# Shaping a nanobody against single-stranded DNA-binding protein

The target was single-stranded DNA-binding protein from Pseudomonadota.

Target sequence: MDRASFELIGNVGKLEIKPTNSGRQVAIISLATSERWKTEDGEKHERTYWHRVAVFAPAKVALIASMVQQGTRLRLVGQIRPGSWEDERGQTRYTVEFVISGVGEVEILARGKPKADAERAADKANASGSTGSARRTPA

Starting nanobody, numbered sequentially rather than by an antibody scheme: EVQLVESGGGLVQPGGSLRLSCAASGGTSSNYIMGWFRQAPGKEREFVAAILRSDGSAAYADSVKGRFTISADNSKNTAYLQMNSLKPEDTAVYYCAKYKYLNPTDWGQGTLVTVSS

The predicted pose of the binder on its target:
Amino acid sequence: MDRASFELIGNVGKLEIKPTNSGRQVAIISLATSERWKTEDGEKHERTYWHRVAVFAPAKVALIASMVQQGTRLRLVGQIRPGSWEDERGQTRYTVEFVISGVGEVEILARGKPKADAERAADKANASGSTGSARRTPA
Amino acid sequence: EVQLVESGGGLVQPGGSLRLSCAASGGTSSNYIMGWFRQAPGKEREFVAAILRSDGSAAYADSVKGRFTISADNSKNTAYLQMNSLKPEDTAVYYCAKYKYLNPTDWGQGTLVTVSS
């Protein structure tokens, strides 16, 4: 059986519940993941990536709407769906969507903090390539 | 091994009420989400309601919002479904489910609810 899947473990920045054209609901999760490393001189660095995940299974959407909030730590497993569209100039633009349907997984790892802190972090993610600062390790 | 036992099903007139119970036994104390699904003859099993036992957060299918209420008694490891204003389209076998994450993984044997005049 062919497969194209993703796994993300991170914290919810923004959660939106929206109707689709069919009248069913979709949950749109903005999830932050972080990568940490050290440079050769021992300075610590951190970079945060933001991922958009769409959840279409109605039962999962209902649970997410009730049980998931800004700051919640999630493990998400689902399908990678490439797509394309034509812009106003006639050029093809390519997308990659992360989608969770009936067979995907949503795991609540921790409920997290109230929305104020996570919302501020989510708002800053698109403007910055890094959320971490350089840190020196004591020698 | 987790065992789920439903009770409370039966025959009821339209507009009537029933309360379903689901007792969990042999399971773990980490059983945080329990829920209800139903299956009418010739149809797929559909979500009805679920509750996160730790804080009482509940989710409902649109078709039952305002009429059904899910609750839990954690001391008895039991979930309840209060069904009010019942309609003939609520006729189904109702299944209790225990969740792993947000996926239902363990099921009871079901209890029949018939709404008919």

All structures and binding effects were computed rather than measured, and may be mistaken.

## CDR3 and CDR2 along the target's strand and helix

The first variant carried L102→R in CDR3, where leucine had packed against the target's L63, I64 and V106 and shared a backbone hydrogen bond with V106. The mutant was predicted to bind far less avidly than the starting design, which remained the running best. No reliable pose emerged, probably because a charged side chain is costly to bury among hydrophobic residues.

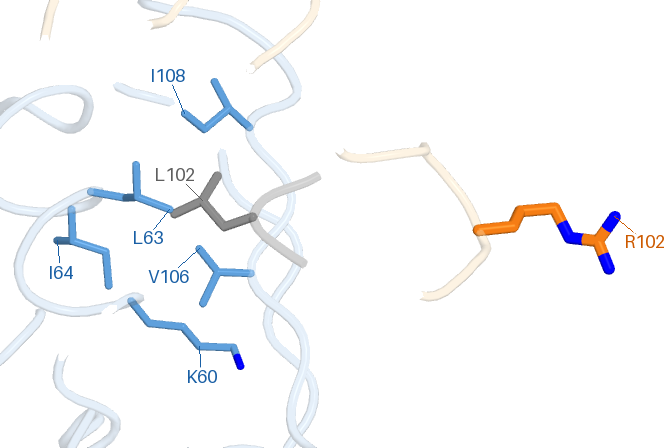
L102→R laid onto the earlier pose, with the old side chain gray, the new one orange, and target residues K60, L63, I64, V106 and I108 blue. These views use one predicted model apiece and draw its polar contacts as dashes; the text goes by what most predictions agree on, which may be fewer bonds.

The next variant combined S57→R and A58→P in CDR2 with Y101→N in CDR3. The serine had grazed the target's S66, M67 and R111, the alanine's backbone had hydrogen-bonded to S66, and the tyrosine had rested on E107. With all three substitutions, the target was expected to find the nanobody a tighter partner, and this became the running best.

The arginine brushed target S66, M67 and Q69, and the proline kept the S66 bond. The asparagine still touched target E107 and added a hydrogen bond to E105 and a backbone pairing with V106. That attachment to the strand plausibly helped, although no substitution was tested alone.

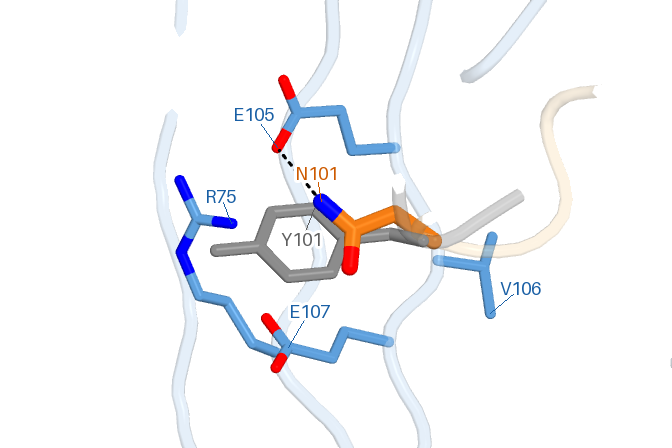
Y101→N beside target residues R75, E105, V106 and E107.

A59→Y replaced a CDR2 alanine that lay against A62 and L63 of the target's helix. With tyrosine in place, predicted binding fell steeply, so alanine stayed. The variant could not be placed with confidence, suggesting that there was too little room for a ring.

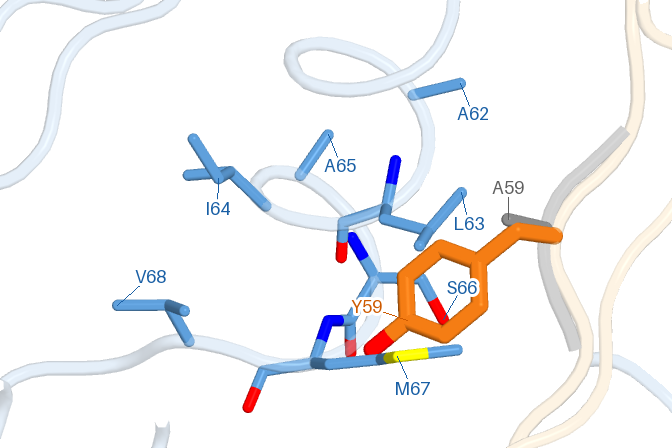
A59→Y laid onto the earlier pose, near target residues A62, L63 and S66.

N101→P removed the CDR3 asparagine that bonded to the target's E105 and V106 and touched E107. The computed consequence was greatly weakened binding, and asparagine was retained. Proline kept only the E107 contact, while binder A50 and L102 lost touch with target L63 and I108, respectively. Proline has no hydrogen to donate from either backbone or side chain, which likely made it a poor partner for this strand.

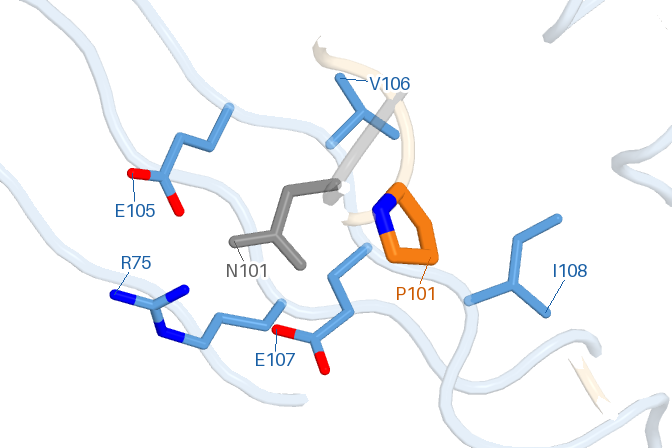
N101→P with target residues E105, V106, E107 and I108.

P58→I changed the CDR2 proline whose backbone bonded to target S66. Given this substitution, binding was expected to diminish, and proline was kept. The S66 bond survived, but binder A50 left target L63, and binder N101 lost its bond to target E105. Proline's rigidity may have helped seat the nanobody as a whole.

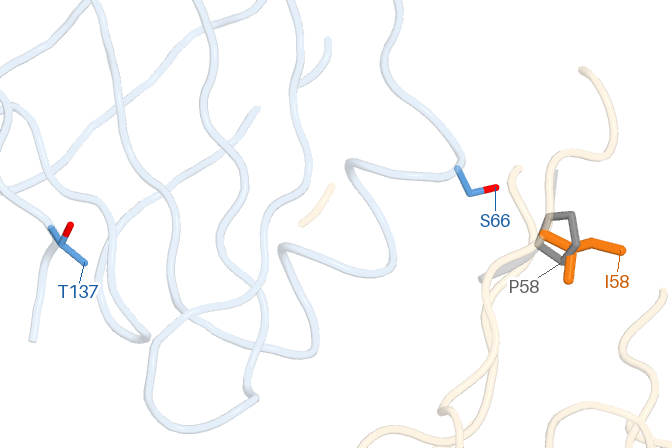
P58→I near target residue S66.

## The hydrophobic patch between helix and strand

L102→F exchanged the CDR3 leucine, which now touched the target's L63, V106 and I108 and paired with the V106 backbone. The mutant was predicted to bind more avidly than the running best and took its place. Phenylalanine kept those interactions and also reached target K60, I64 and M67. The larger ring apparently filled the patch well enough to outweigh the loss of binder F47 and A50 contacts with target L63.

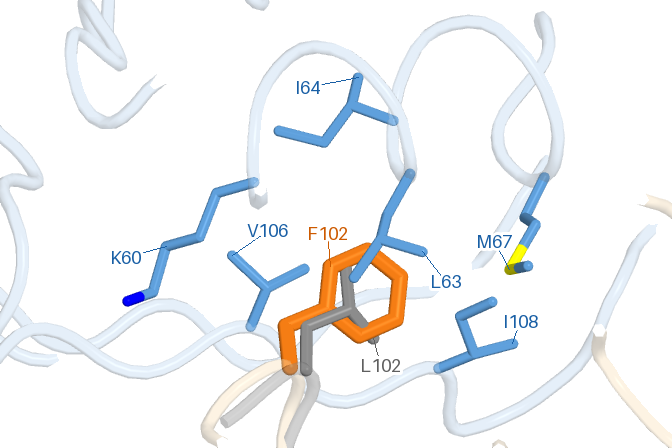
L102→F among target residues K60, L63, I64, M67, V106 and I108.

F102→M put a flexible chain in place of the ring that spanned this patch. The target was expected to find it an essentially unchanged partner, and phenylalanine stayed. Methionine packed on target L63, I64, V106 and I108 without the backbone bond, and binder F47 regained target L63. A long, adaptable hydrophobic chain seemed able to stand in for the ring.

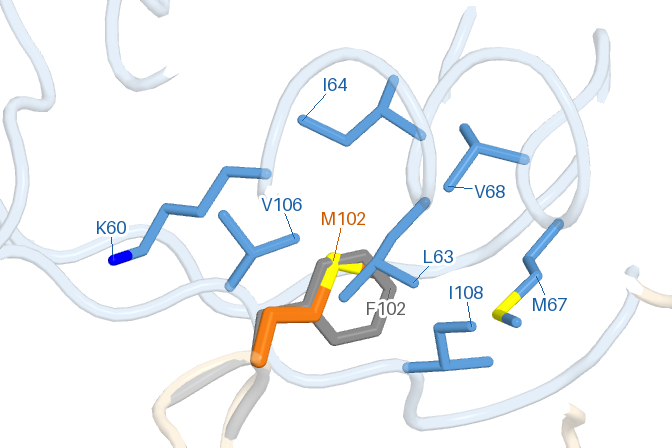
F102→M with target residues L63, I64, M67, V106 and I108.

F102→G removed the same binder side chain from between the target's helix and strand. With glycine in place, modelled binding fell, leaving the running best unchanged. Glycine only skimmed target V106 and E107, and binder N101 lost its bonds to target E105 and V106. An emptied patch and a floppier loop were the likely causes.

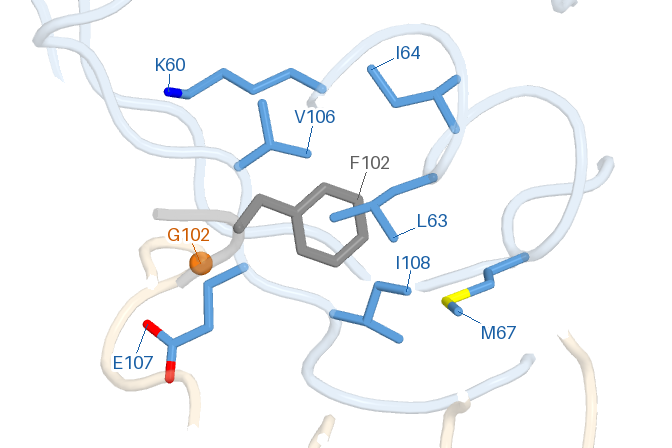
F102→G with target residues L63, I64, V106, E107 and I108.

## Around the target's L63 and M67

R57→Y replaced a CDR2 arginine that leaned on target M67 and sat near the like charge of target R111. The predicted consequence was weakened binding, so arginine remained. Tyrosine packed on target S66, M67 and R111 and bonded to the S66 backbone, but binder A59 lost target A62, and binder F102 lost target M67. Its local gains may have come at the expense of packing elsewhere.

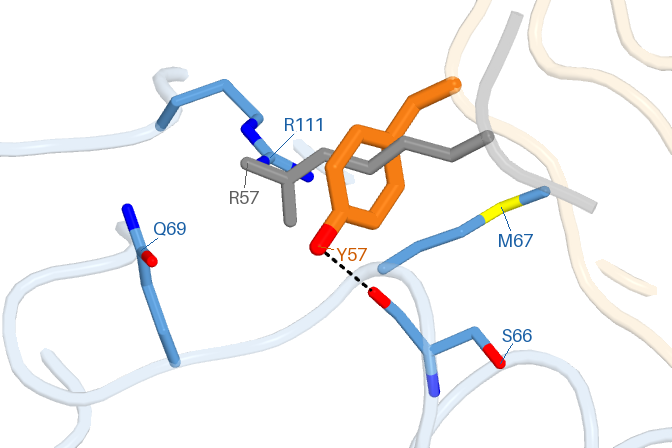
R57→Y beside target residues S66, M67, Q69 and R111.

F102→I altered the CDR3 ring that contacted target K60, L63, I64, M67, V106 and I108. Given isoleucine, binding was expected to be greatly diminished, and the substitution was dropped. Of those contacts, only K60, L63 and V106 remained. Binder I33, F47 and A50 settled onto target L63, but binder N101 lost its bonds to the strand. Since even glycine had cost less, lost bulk seemed an incomplete explanation, and branching next to the backbone may have distorted the loop.

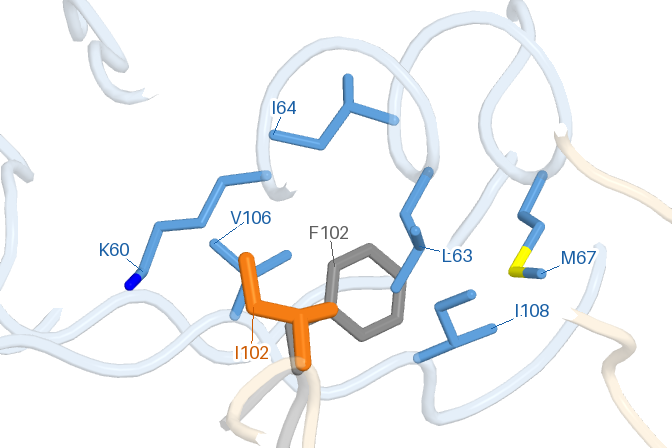
F102→I among target residues K60, L63, I64, M67, V106 and I108.

In CDR1, I33→P changed a residue resting on target M67. The mutant was predicted to bind about as well as the running best and was not carried forward. Proline still touched M67, though binder F102 lost target K60. A compact nonpolar side chain appeared sufficient here.

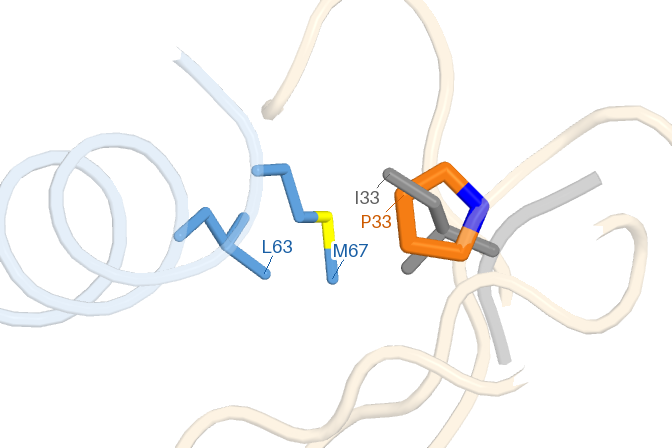
I33→P near target residues L63 and M67.

Y99→F removed the hydroxyl from a CDR3 tyrosine lying against target L63. The target was expected to find this variant a tighter partner, and it became the running best. The ring stayed on L63, which binder I33 now also reached, while binder F102 lost target K60. A wholly nonpolar ring probably suited the leucine's surroundings better.

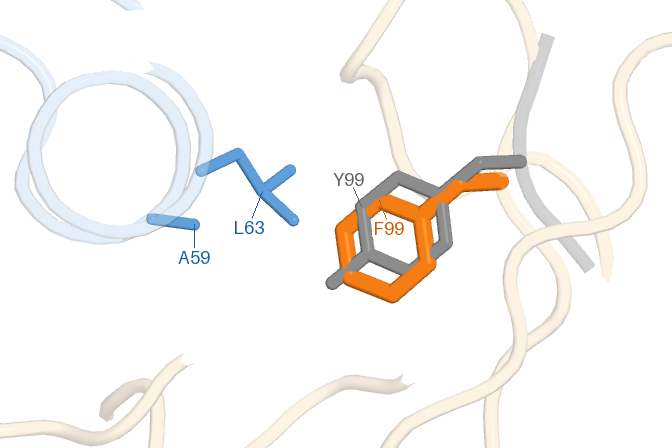
Y99→F beside target residues A59 and L63.

I33→F enlarged the CDR1 residue that now touched both L63 and M67 of the target. With phenylalanine in place, predicted binding fell, and isoleucine was kept. Both contacts persisted, but binder F102 lost target M67, perhaps because the added ring crowded the helix.

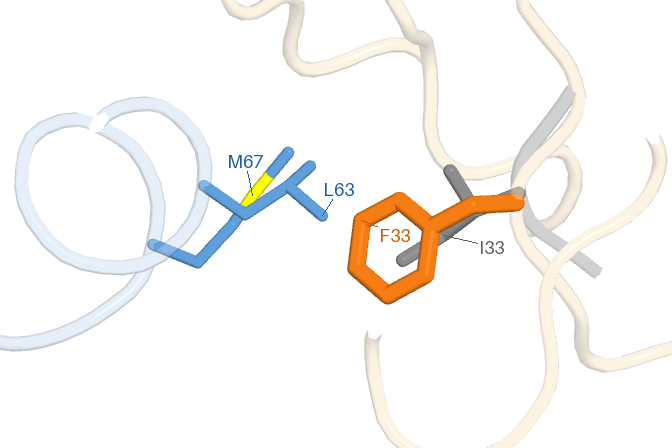
I33→F with target residues L63 and M67.

## The charged rim and the hydrophobic center

D55→L replaced the CDR2 aspartate that formed a salt bridge with target R111. The computed consequence was roughly preserved binding, and aspartate stayed. Leucine packed against R111 instead. Salt bridges near solvent often contribute little net energy, so nonpolar contact may have been an even trade.

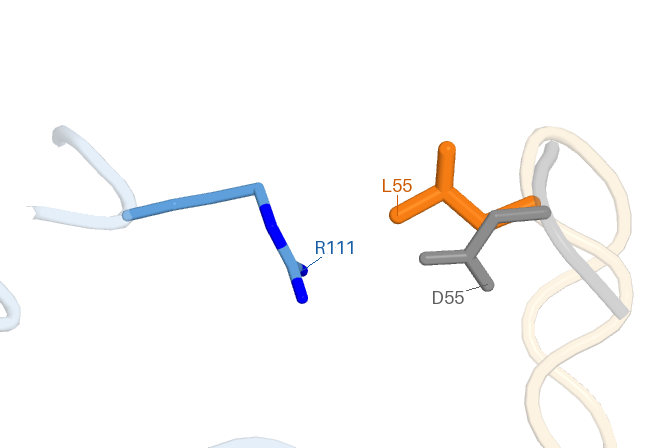
D55→L beside target residue R111.

F102→Q introduced an amide where the CDR3 ring covered target L63, I64, M67, V106 and I108. Given glutamine, binding was expected to diminish, so phenylalanine was retained. Glutamine reached only target K60, L63 and V106, and its polar tip was probably a poor match for the patch.

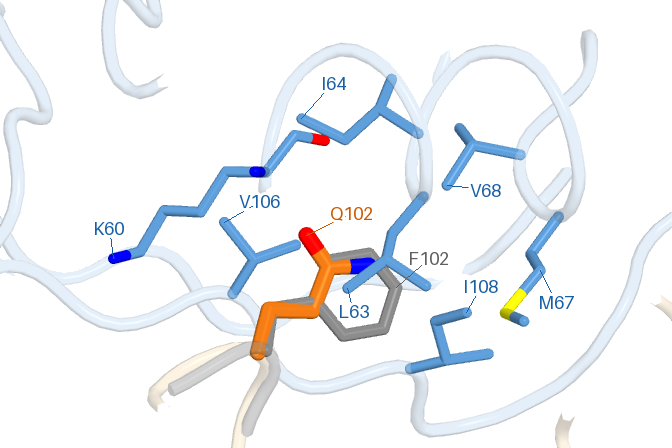
F102→Q among target residues K60, L63, I64, M67, V106 and I108.

## The whole interface

The overall best design carried S57→R, A58→P, Y99→F, Y101→N and L102→F. It was predicted to bind far better than the starting nanobody, through a confidently modelled interface.

Final sequence: EVQLVESGGGLVQPGGSLRLSCAASGGTSSNYIMGWFRQAPGKEREFVAAILRSDGRPAYADSVKGRFTISADNSKNTAYLQMNSLKPEDTAVYYCAKFKNFNPTDWGQGTLVTVSS

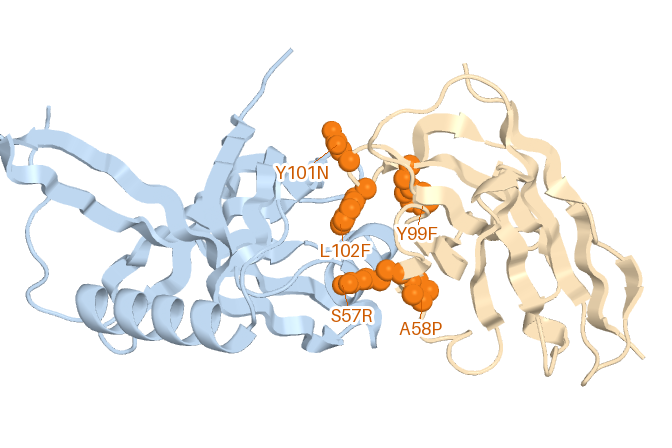
The final complex, with the target pale blue, the binder pale orange, and side chains that differ from the start as orange spheres.

The predictions favored hydrophobic cover for the target's L63, I64, M67, V106 and I108. On the binder, that meant phenylalanine or methionine at 102, phenylalanine at 99, and a modest nonpolar residue at 33. They also favored asparagine at 101, bonded to the target's strand, and CDR2 residues R57, P58 and A59 along its helix. Binder position 55 accepted either aspartate or leucine.

The choices to avoid, according to the predictions, were arginine, glutamine, glycine or isoleucine at binder position 102, proline at 101, isoleucine at 58, and the aromatic rings tried at 33, 57 and especially 59.